# Minibinder swaps against a bacterial helix-turn-helix domain-containing protein

Target, a bacterial helix-turn-helix domain-containing protein: MAKQPIYLTKEEREFVENYAKNGSHNAHLITRAKILLTLDRTGKKDHMRISRTAERHDVSRNTVYNIIDDFHNSKDITEFLTRKKRETPPVPAKIDGEVEAHIIALACSEVPEGYSRWTVRLIAEKAVELKIIDSISYVSVHHILKKHNLSLI

Starting minibinder: GYREAIGDFRALHQKLKKSYDAEAARQAIEEFHEKYRSSMSISAENHFMSVLYEALEKVEEREARALAQ

The predicted pose of the binder on its target:
Amino acid sequence: MAKQPIYLTKEEREFVENYAKNGSHNAHLITRAKILLTLDRTGKKDHMRISRTAERHDVSRNTVYNIIDDFHNSKDITEFLTRKKRETPPVPAKIDGEVEAHIIALACSEVPEGYSRWTVRLIAEKAVELKIIDSISYVSVHHILKKHNLSLI
Amino acid sequence: GYREAIGDFRALHQKLKKSYDAEAARQAIEEFHEKYRSSMSISAENHFMSVLYEALEKVEEREARALAQ
Repeated sequence: MAKQPIYLTKEEREFVENYAKNGSHNAHLITRAKILLTLDRTGKKDHMRISRTAERHDVSRNTVYNIIDDFHNSKDITEFLTRKKRETPPVPAKIDGEVEAHIIALACSEVPEGYSRWTVRLIAEKAVELKIIDSISYVSVHHILKKHNLSLI
Repeated sequence: GYREAIGDFRALHQKLKKSYDAEAARQAIEEFHEKYRSSMSISAENHFMSVLYEALEKVEEREARALAQ
């Protein structure tokens, strides 16, 4: 689905550009900054597609999607660059017994319209959509399914 | 706890997927509900029961088709 476009203010763009130039920053964070600059539509007639952005920066498309979500869920550009990565806002993801029960129930339910089968990624997306948890990685979903001996066939 | 409820839920759901006996299925669902109603949050309980009643509908459909043959 289309993501909300990114428009950086002059101050934000300058900050991110300077951040990306500083080789002492963690390489992962420098890459995040560069991807954000590529996604910035300010002053551009065209925008680069998600797949092309991912290819240009040698990252997965999911990484680019997460960066977009992180930007829109951060209160300011400093938070975006200085925090450990999160896919969701300040409510931390907690995977307790209740969340595990919901994940298993979801995996056993009917597949959503438009899909042929459940995947760990689809379960993770639906769990967040249904407000079961604020965020959950597909790796965590995989672990939960494996823990309870559930195979997505 | 949740671990036991999840395990029993999965086992029951697997049995329902292959069942042709709607009355036995309904009874098994009620027994699961009674066993675990005080051990789960209302949210988890509702989710489990929703999935089990969907499975029960499929058992009823299977039973009806088998009787029509």

Nothing here was measured; every structure and every effect on binding is a computed prediction.

## Tyr2Thr/Ser43Leu

Binder Tyr2, in helix 1, rested against target Gly97, Glu98 and Ala101, while Ser43, in helix 3, hydrogen-bonded to target His102. Next to the starting design, the mutant was predicted to bind far worse. It could not be placed reliably on the target. Threonine covers less surface than tyrosine, and leucine cannot make the serine's hydrogen bond, so either swap could have been responsible.

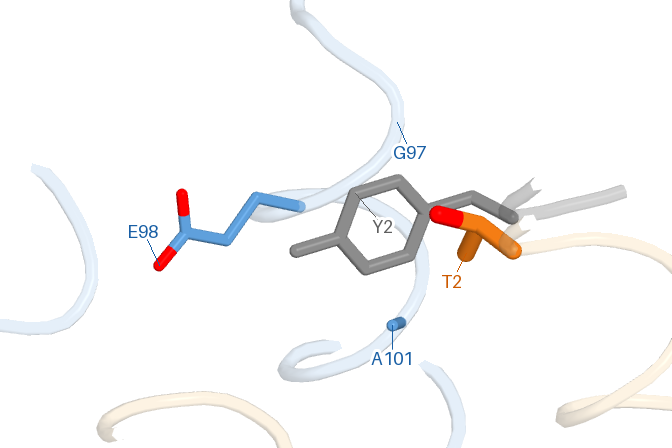
Tyr2Thr beside target Gly97, Glu98 and Ala101, with the old side chain gray, the new one orange and target residues blue. The close-ups each come from a single predicted structure, whose polar contacts are dashed; a bond that most other predictions lack is treated as absent in the text.

## Tyr2Thr/Ser43Asn

This mutant paired the same threonine with asparagine in place of Ser43, the binder's hydrogen-bond partner for target His102. On this prediction, the swaps made binding much weaker, again with no dependable binding position. Keeping position 43 polar did not rescue it. Suspicion fell on the shared Tyr2Thr, although both replacements for Ser43 may simply have been too large.

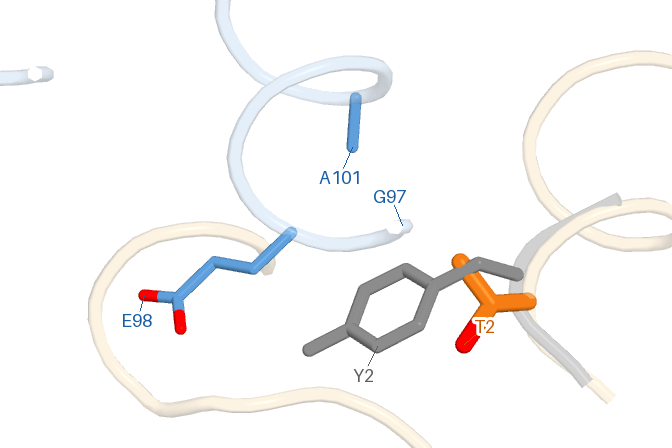
Tyr2Thr, laid onto the earlier pose, near target Gly97, Glu98 and Ala101.

## Arg3Leu/His47Phe

Binder Arg3, in helix 1, lay near the like-charged target Lys147. His47, in helix 3, hydrogen-bonded to target His102 and also touched Ala105 and Leu106. The mutant's predicted affinity came out far behind the starting design's, and its placement was uncertain. Phenylalanine lacks the ring nitrogens needed for that hydrogen bond, a plausible cost that could not be separated from the effect of Arg3Leu.

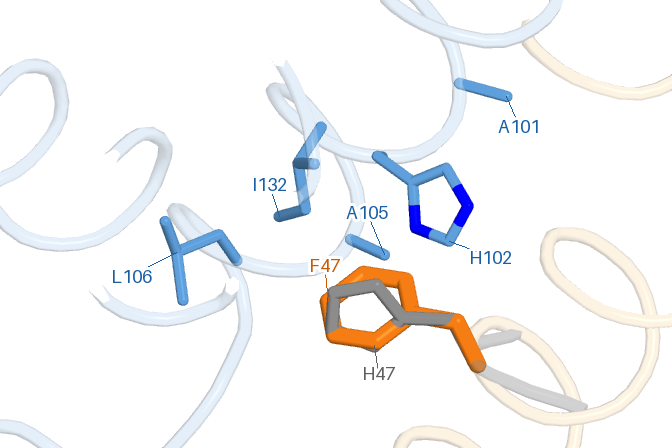
His47Phe, laid onto the earlier pose, among target Ala101, His102, Ala105, Leu106 and Ile132.

## Glu54Leu

Binder Glu54, in helix 3, sat close to another acid, target Glu110. The computed result was a large loss of binding relative to the starting design. No trustworthy complex emerged, although removing a repulsion might have been expected to help. The original contacts did not explain this.

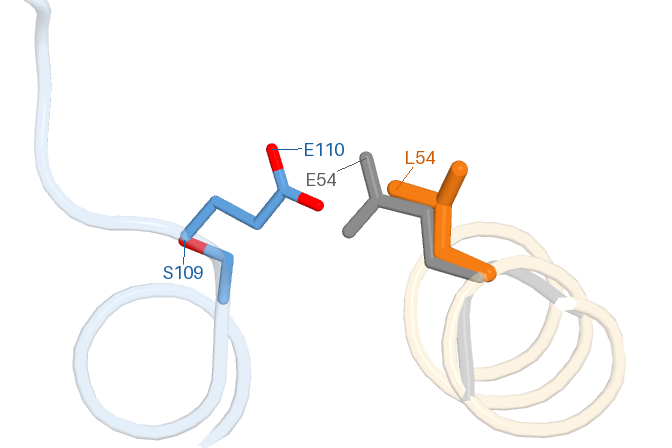
Glu54Leu, laid onto the earlier pose, near target Ser109 and Glu110.

## His47Trp

This swap changed only binder His47, which met target His102, Ala105 and Leu106. Predicted binding was sharply down, and the binder had no well-defined place on the target. Together with the phenylalanine mutant, this suggested that the site needs histidine's compact ring and hydrogen-bond geometry more than it needs aromatic bulk.

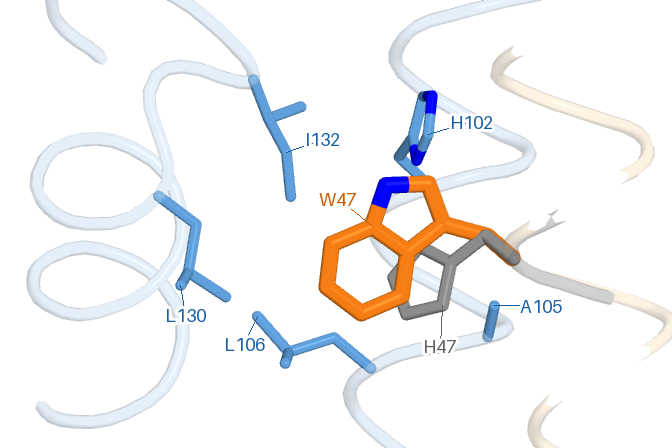
His47Trp, laid onto the earlier pose, among target His102, Ala105, Leu106, Leu130 and Ile132.

## Val51Arg

Binder Val51, in helix 3, lay against the small target residues Ala105, Cys108 and Ser109. Against the starting design, Val51Arg likely lost on binding by a wide margin. Its position on the target was unresolved. A long, charged side chain probably could not fit where valine had made close, mostly nonpolar contact.

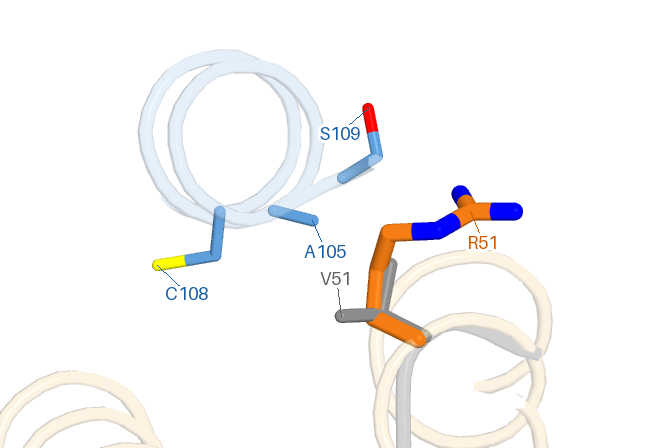
Val51Arg, laid onto the earlier pose, near target Ala105, Cys108 and Ser109.

## Arg3Trp

Here binder Arg3, the positive neighbor of target Lys147, was replaced on its own. The mutant was predicted to bind far worse than the starting design, and no reliable arrangement was found. Removing the charge was evidently not enough, and tryptophan's large double ring may have been hard to accommodate.

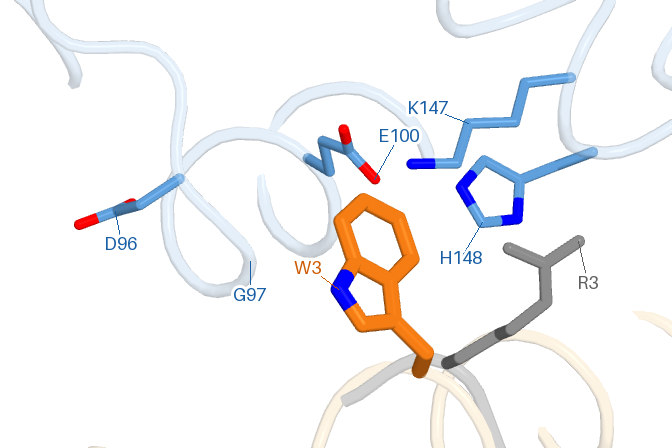
Arg3Trp, laid onto the earlier pose, near target Asp96, Gly97, Glu100, Lys147 and His148.

## Ile6Arg

Binder Ile6, in helix 1, nestled among target Glu100, Ala101, Ile104 and His148. On this prediction, arginine made binding much weaker and left the binder's placement in doubt. Despite the nearby glutamate, the site probably needed a compact hydrophobic group against target Ala101 and Ile104.

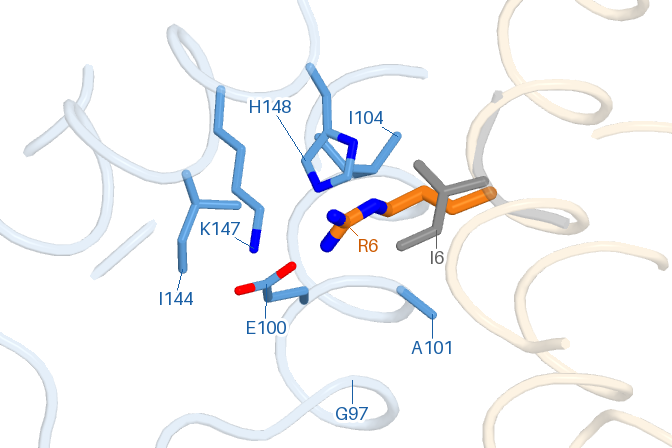
Ile6Arg, laid onto the earlier pose, among target Gly97, Glu100, Ala101, Ile104, Ile144, Lys147 and His148.

## Arg3Tyr/Arg10Met

Both swaps were in binder helix 1. Arg3 lay near target Lys147, while Arg10 touched target Ile104 and Leu150 and hydrogen-bonded to the backbone of His148 and Asn149. Predicted affinity came out ahead of the starting design's, and this mutant became the best design so far.

Tyr3 leaned on target Lys147 and His148. Met10 gave up the backbone hydrogen bonds but contacted target Ile104, His148 and Leu150. An uncharged, flexible chain plausibly suited that largely hydrophobic patch, but neither swap could be credited alone.

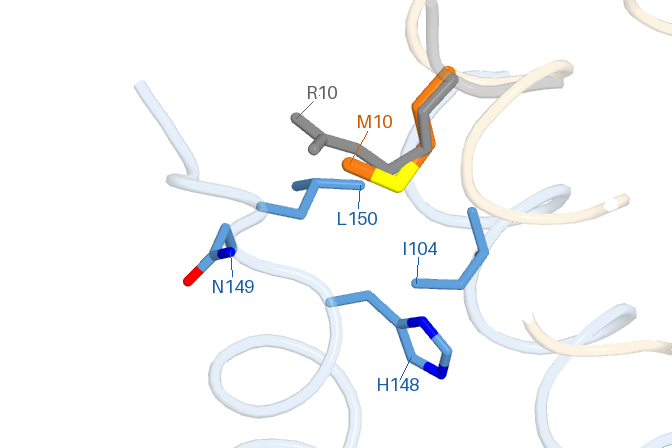
Arg10Met beside target Ile104, His148, Asn149 and Leu150.

## Glu34Arg

Binder Glu34, in helix 2, had no lasting contact with the target. The computed result was a gain in binding over the best design so far, and the swap was carried forward. Arg34 made no persistent contact either, but the binder shifted on the target. The charge reversal may have acted indirectly, since no direct interaction accounted for the gain.

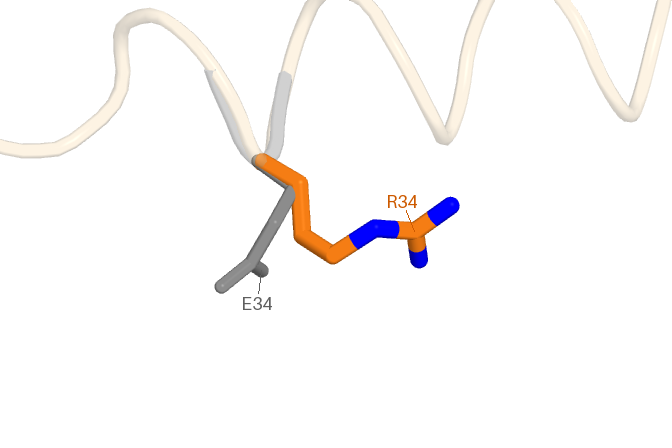
Glu34Arg, with the old binder laid onto the new pose and no target residue close enough to draw.

## Glu45Thr

Binder Glu45, in helix 3, likewise had no regular partner on the target. Predicted binding was up, so Glu45Thr joined Arg3Tyr, Arg10Met and Glu34Arg in the best design so far.

Thr45 did not engage the target consistently, but the binder moved again. Its His33 now met target Tyr7, Leu8 and Thr9, while Ser41 lost its packing against target Glu98. In this arrangement binder Arg34 also formed a salt bridge with target Glu11. The benefit probably came from this repositioning.

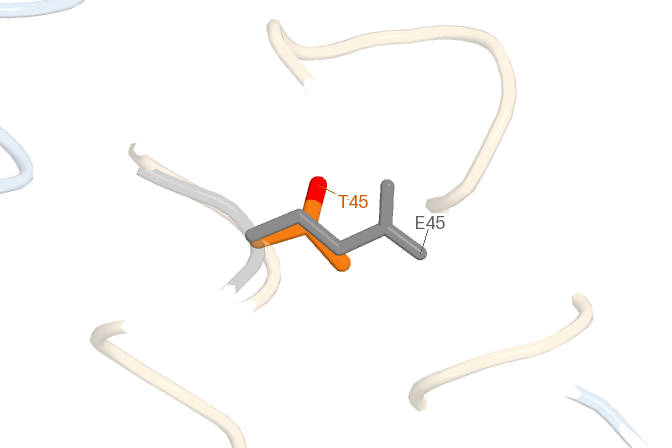
Glu45Thr, with the old binder laid onto the new pose and no target residue near enough to show.

## Ile6Leu/Ile42Thr

Binder Ile6 touched target Glu100, Ala101, Ile104 and His148, and Ile42, in helix 3, touched target Phe71, His72, Ser74 and Asp76. Against the best design so far, the pair likely lost on binding.

Leu6 kept only target Ala101 and Ile104. Thr42 retained target Phe71 and His72 and hydrogen-bonded to the Ser74 backbone, but no longer reached Asp76. Binder Tyr3 lost its contacts and Arg34 its salt bridge, though His13 gained a hydrogen bond to the target Cys108 backbone and Arg37 reached target Glu12. The new contacts apparently did not repay the lost ones, and the blame could not be assigned to one swap.

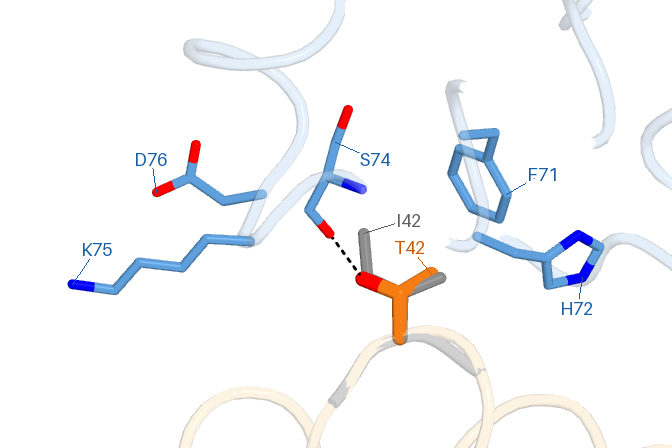
Ile42Thr beside target Phe71, His72, Ser74, Lys75 and Asp76.

## His13Asp

Binder His13, in helix 1, rested on target Cys108. Next to the best design so far, the mutant was predicted to bind worse. Asp13 only grazed the cysteine, so a shorter, charged side chain seemed a poor substitute for the ring that had covered it.

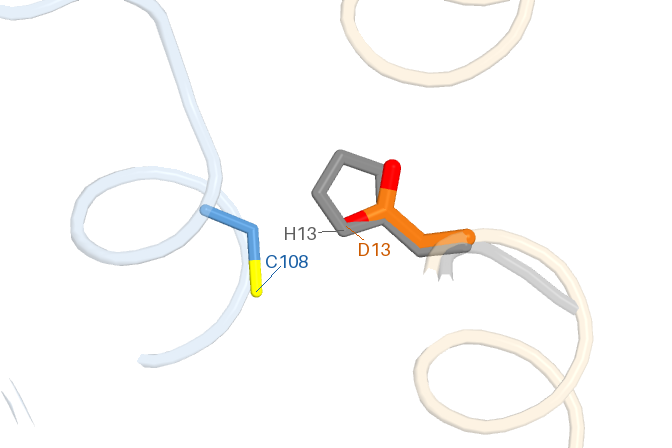
His13Asp beside target Cys108.

## Met10Leu

Binder Met10 contacted target Ile104, His148 and Leu150. On this prediction, leucine made binding about the same, and methionine was retained. Leu10 held on to target Ile104 and Leu150 but not His148, while binder Arg37 picked up target Glu12. Covering the two aliphatic target residues appeared to be the main job at this position, and either side chain could do it.

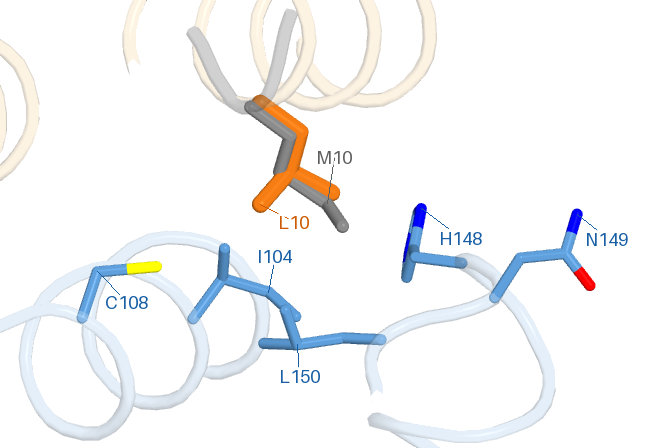
Met10Leu among target Ile104, Cys108, His148, Asn149 and Leu150.

## Tyr3Arg

This swap restored the original arginine in place of binder Tyr3, which lay against target Lys147 and His148. Predicted affinity came out roughly even with the best design so far, which kept its tyrosine.

Arg3 again sat near the positive target Lys147. Binder Asn46 traded its hydrogen bond to the target Tyr7 backbone for bonds to the Pro5 backbone and His72, and Arg37 touched target Glu12. The like-charge pairing therefore seemed to cost little. This hinted that Arg10Met had driven the earlier joint gain, although the design had changed since then.

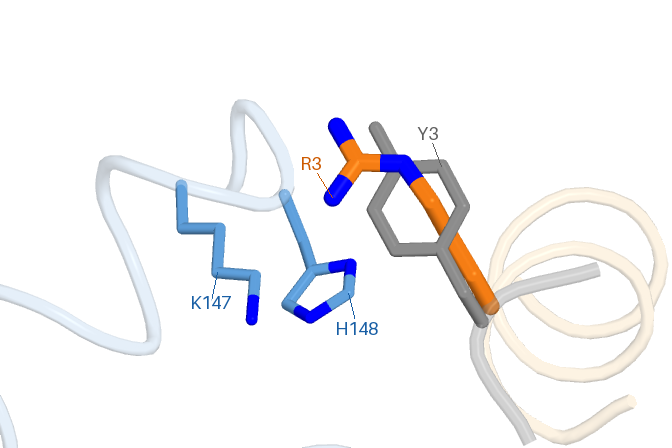
Tyr3Arg beside target Lys147 and His148.

## Ile6Tyr

This time binder Ile6 was changed alone, in its site among target Glu100, Ala101, Ile104 and His148. The computed result was a large loss of binding relative to the best design so far.

Tyr6 kept those neighbors and added a hydrogen bond to the target Gly97 backbone. Binder Phe48 also reached target Ile104, and Arg37 reached Glu12. However, binder Tyr3 left target Lys147, and the salt bridges from binder Arg34 to target Glu11 and from binder Glu60 to target Lys45 broke. The larger ring may have nudged the binder out of position, consistent with a site that suited isoleucine's size and shape.

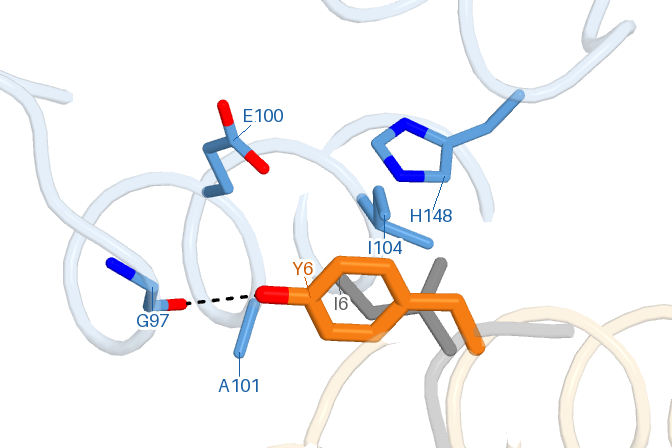
Ile6Tyr among target Gly97, Glu100, Ala101, Ile104 and His148.

## Ser50Pro

Binder Ser50, within helix 3, lay against target Tyr7. Predicted binding was far down from the best design so far.

Pro50 touched both target Pro5 and Tyr7, but hydrogen bonds were lost from binder Ser43 to target His102 and from binder Asn46 to the target Tyr7 backbone. Binder Tyr2 left target Ala101 and hydrogen-bonded to Glu98, while Tyr3 found target Glu100. Proline lacks the backbone NH that a helix relies on, so it probably distorted this contact-rich segment.

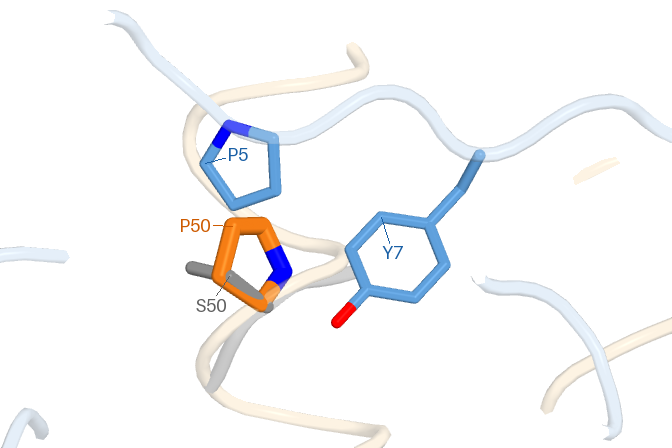
Ser50Pro beside target Pro5 and Tyr7.

## Phe9Trp/Ser41Gln

Binder Phe9, in helix 1, covered target Ile104, Ala105 and Cys108. Ser41, in the loop before helix 3, hydrogen-bonded to target Glu98. Against the best design so far, the pair likely lost heavily on binding.

Trp9 no longer touched target Ala105. Gln41 lay against target Glu98 and hydrogen-bonded to it through its own backbone. Binder Ala44 gained contact with target His102, but Tyr2 left target Ala101 and Glu60 lost its salt bridge to target Lys45. Either enlarged side chain could have disturbed the fit.

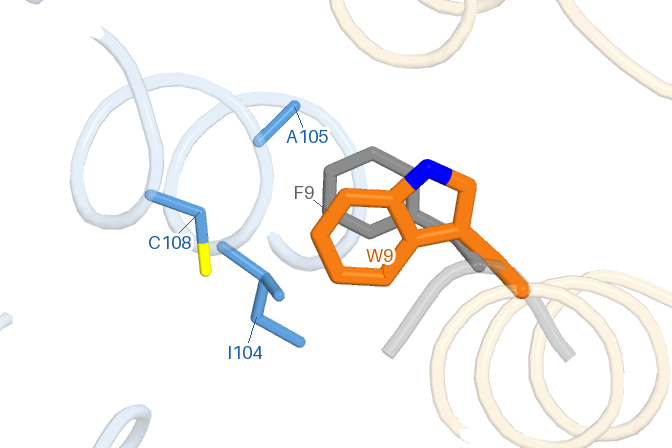
Phe9Trp beside target Ile104, Ala105 and Cys108.

## The final design and what the target wants

The best design overall carried Arg3Tyr/Arg10Met/Glu34Arg/Glu45Thr. It was predicted to bind far better than the starting design, with a confidently modelled interface.

Final sequence: GYYEAIGDFMALHQKLKKSYDAEAARQAIEEFHRKYRSSMSISATNHFMSVLYEALEKVEEREARALAQ

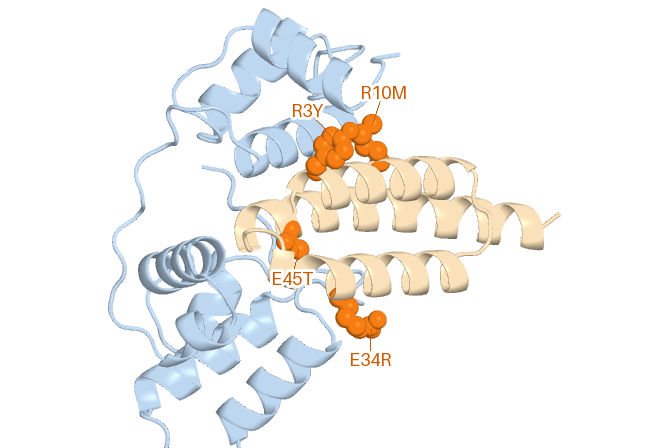
The final complex, with the target pale blue, the binder pale orange and side chains that differ from the start as orange spheres.

The predictions favored close-fitting, mostly nonpolar side chains against the target helix running through Ala101, Ile104, Ala105 and Cys108. Binder Tyr2, Ile6, Phe9, His13, Phe48 and Val51 covered this surface, with the clearest support for isoleucine at 6, histidine at 13 and valine at 51. Either methionine or leucine at binder position 10 suited target Ile104 and Leu150. Position 3 accepted tyrosine or arginine in the improved design, whereas tryptophan fared badly in the starting one.

The favored design also kept compact polar partners, with binder Ser43 and His47 bonded to target His102 and Ser41 to target Glu98. Binder His33, Asn46, Met49, Ser50 and Tyr53 gathered around target Tyr7, and Ile42 lay by target Phe71 and His72. Salt bridges joined binder Arg34, Lys58 and Glu60 to target Glu11, Glu110 and Lys45, respectively. Replacing the glutamates at binder positions 34 and 45 was favored even though neither had steadily touched the target.

The predictions argued against bulkier side chains at binder positions 6, 47 and 51, new charges at 6, 13 and 51, and proline within helix 3. They also cautioned against removing a residue just because it sits near a like charge, since binder Glu54 beside target Glu110 was far preferable to leucine.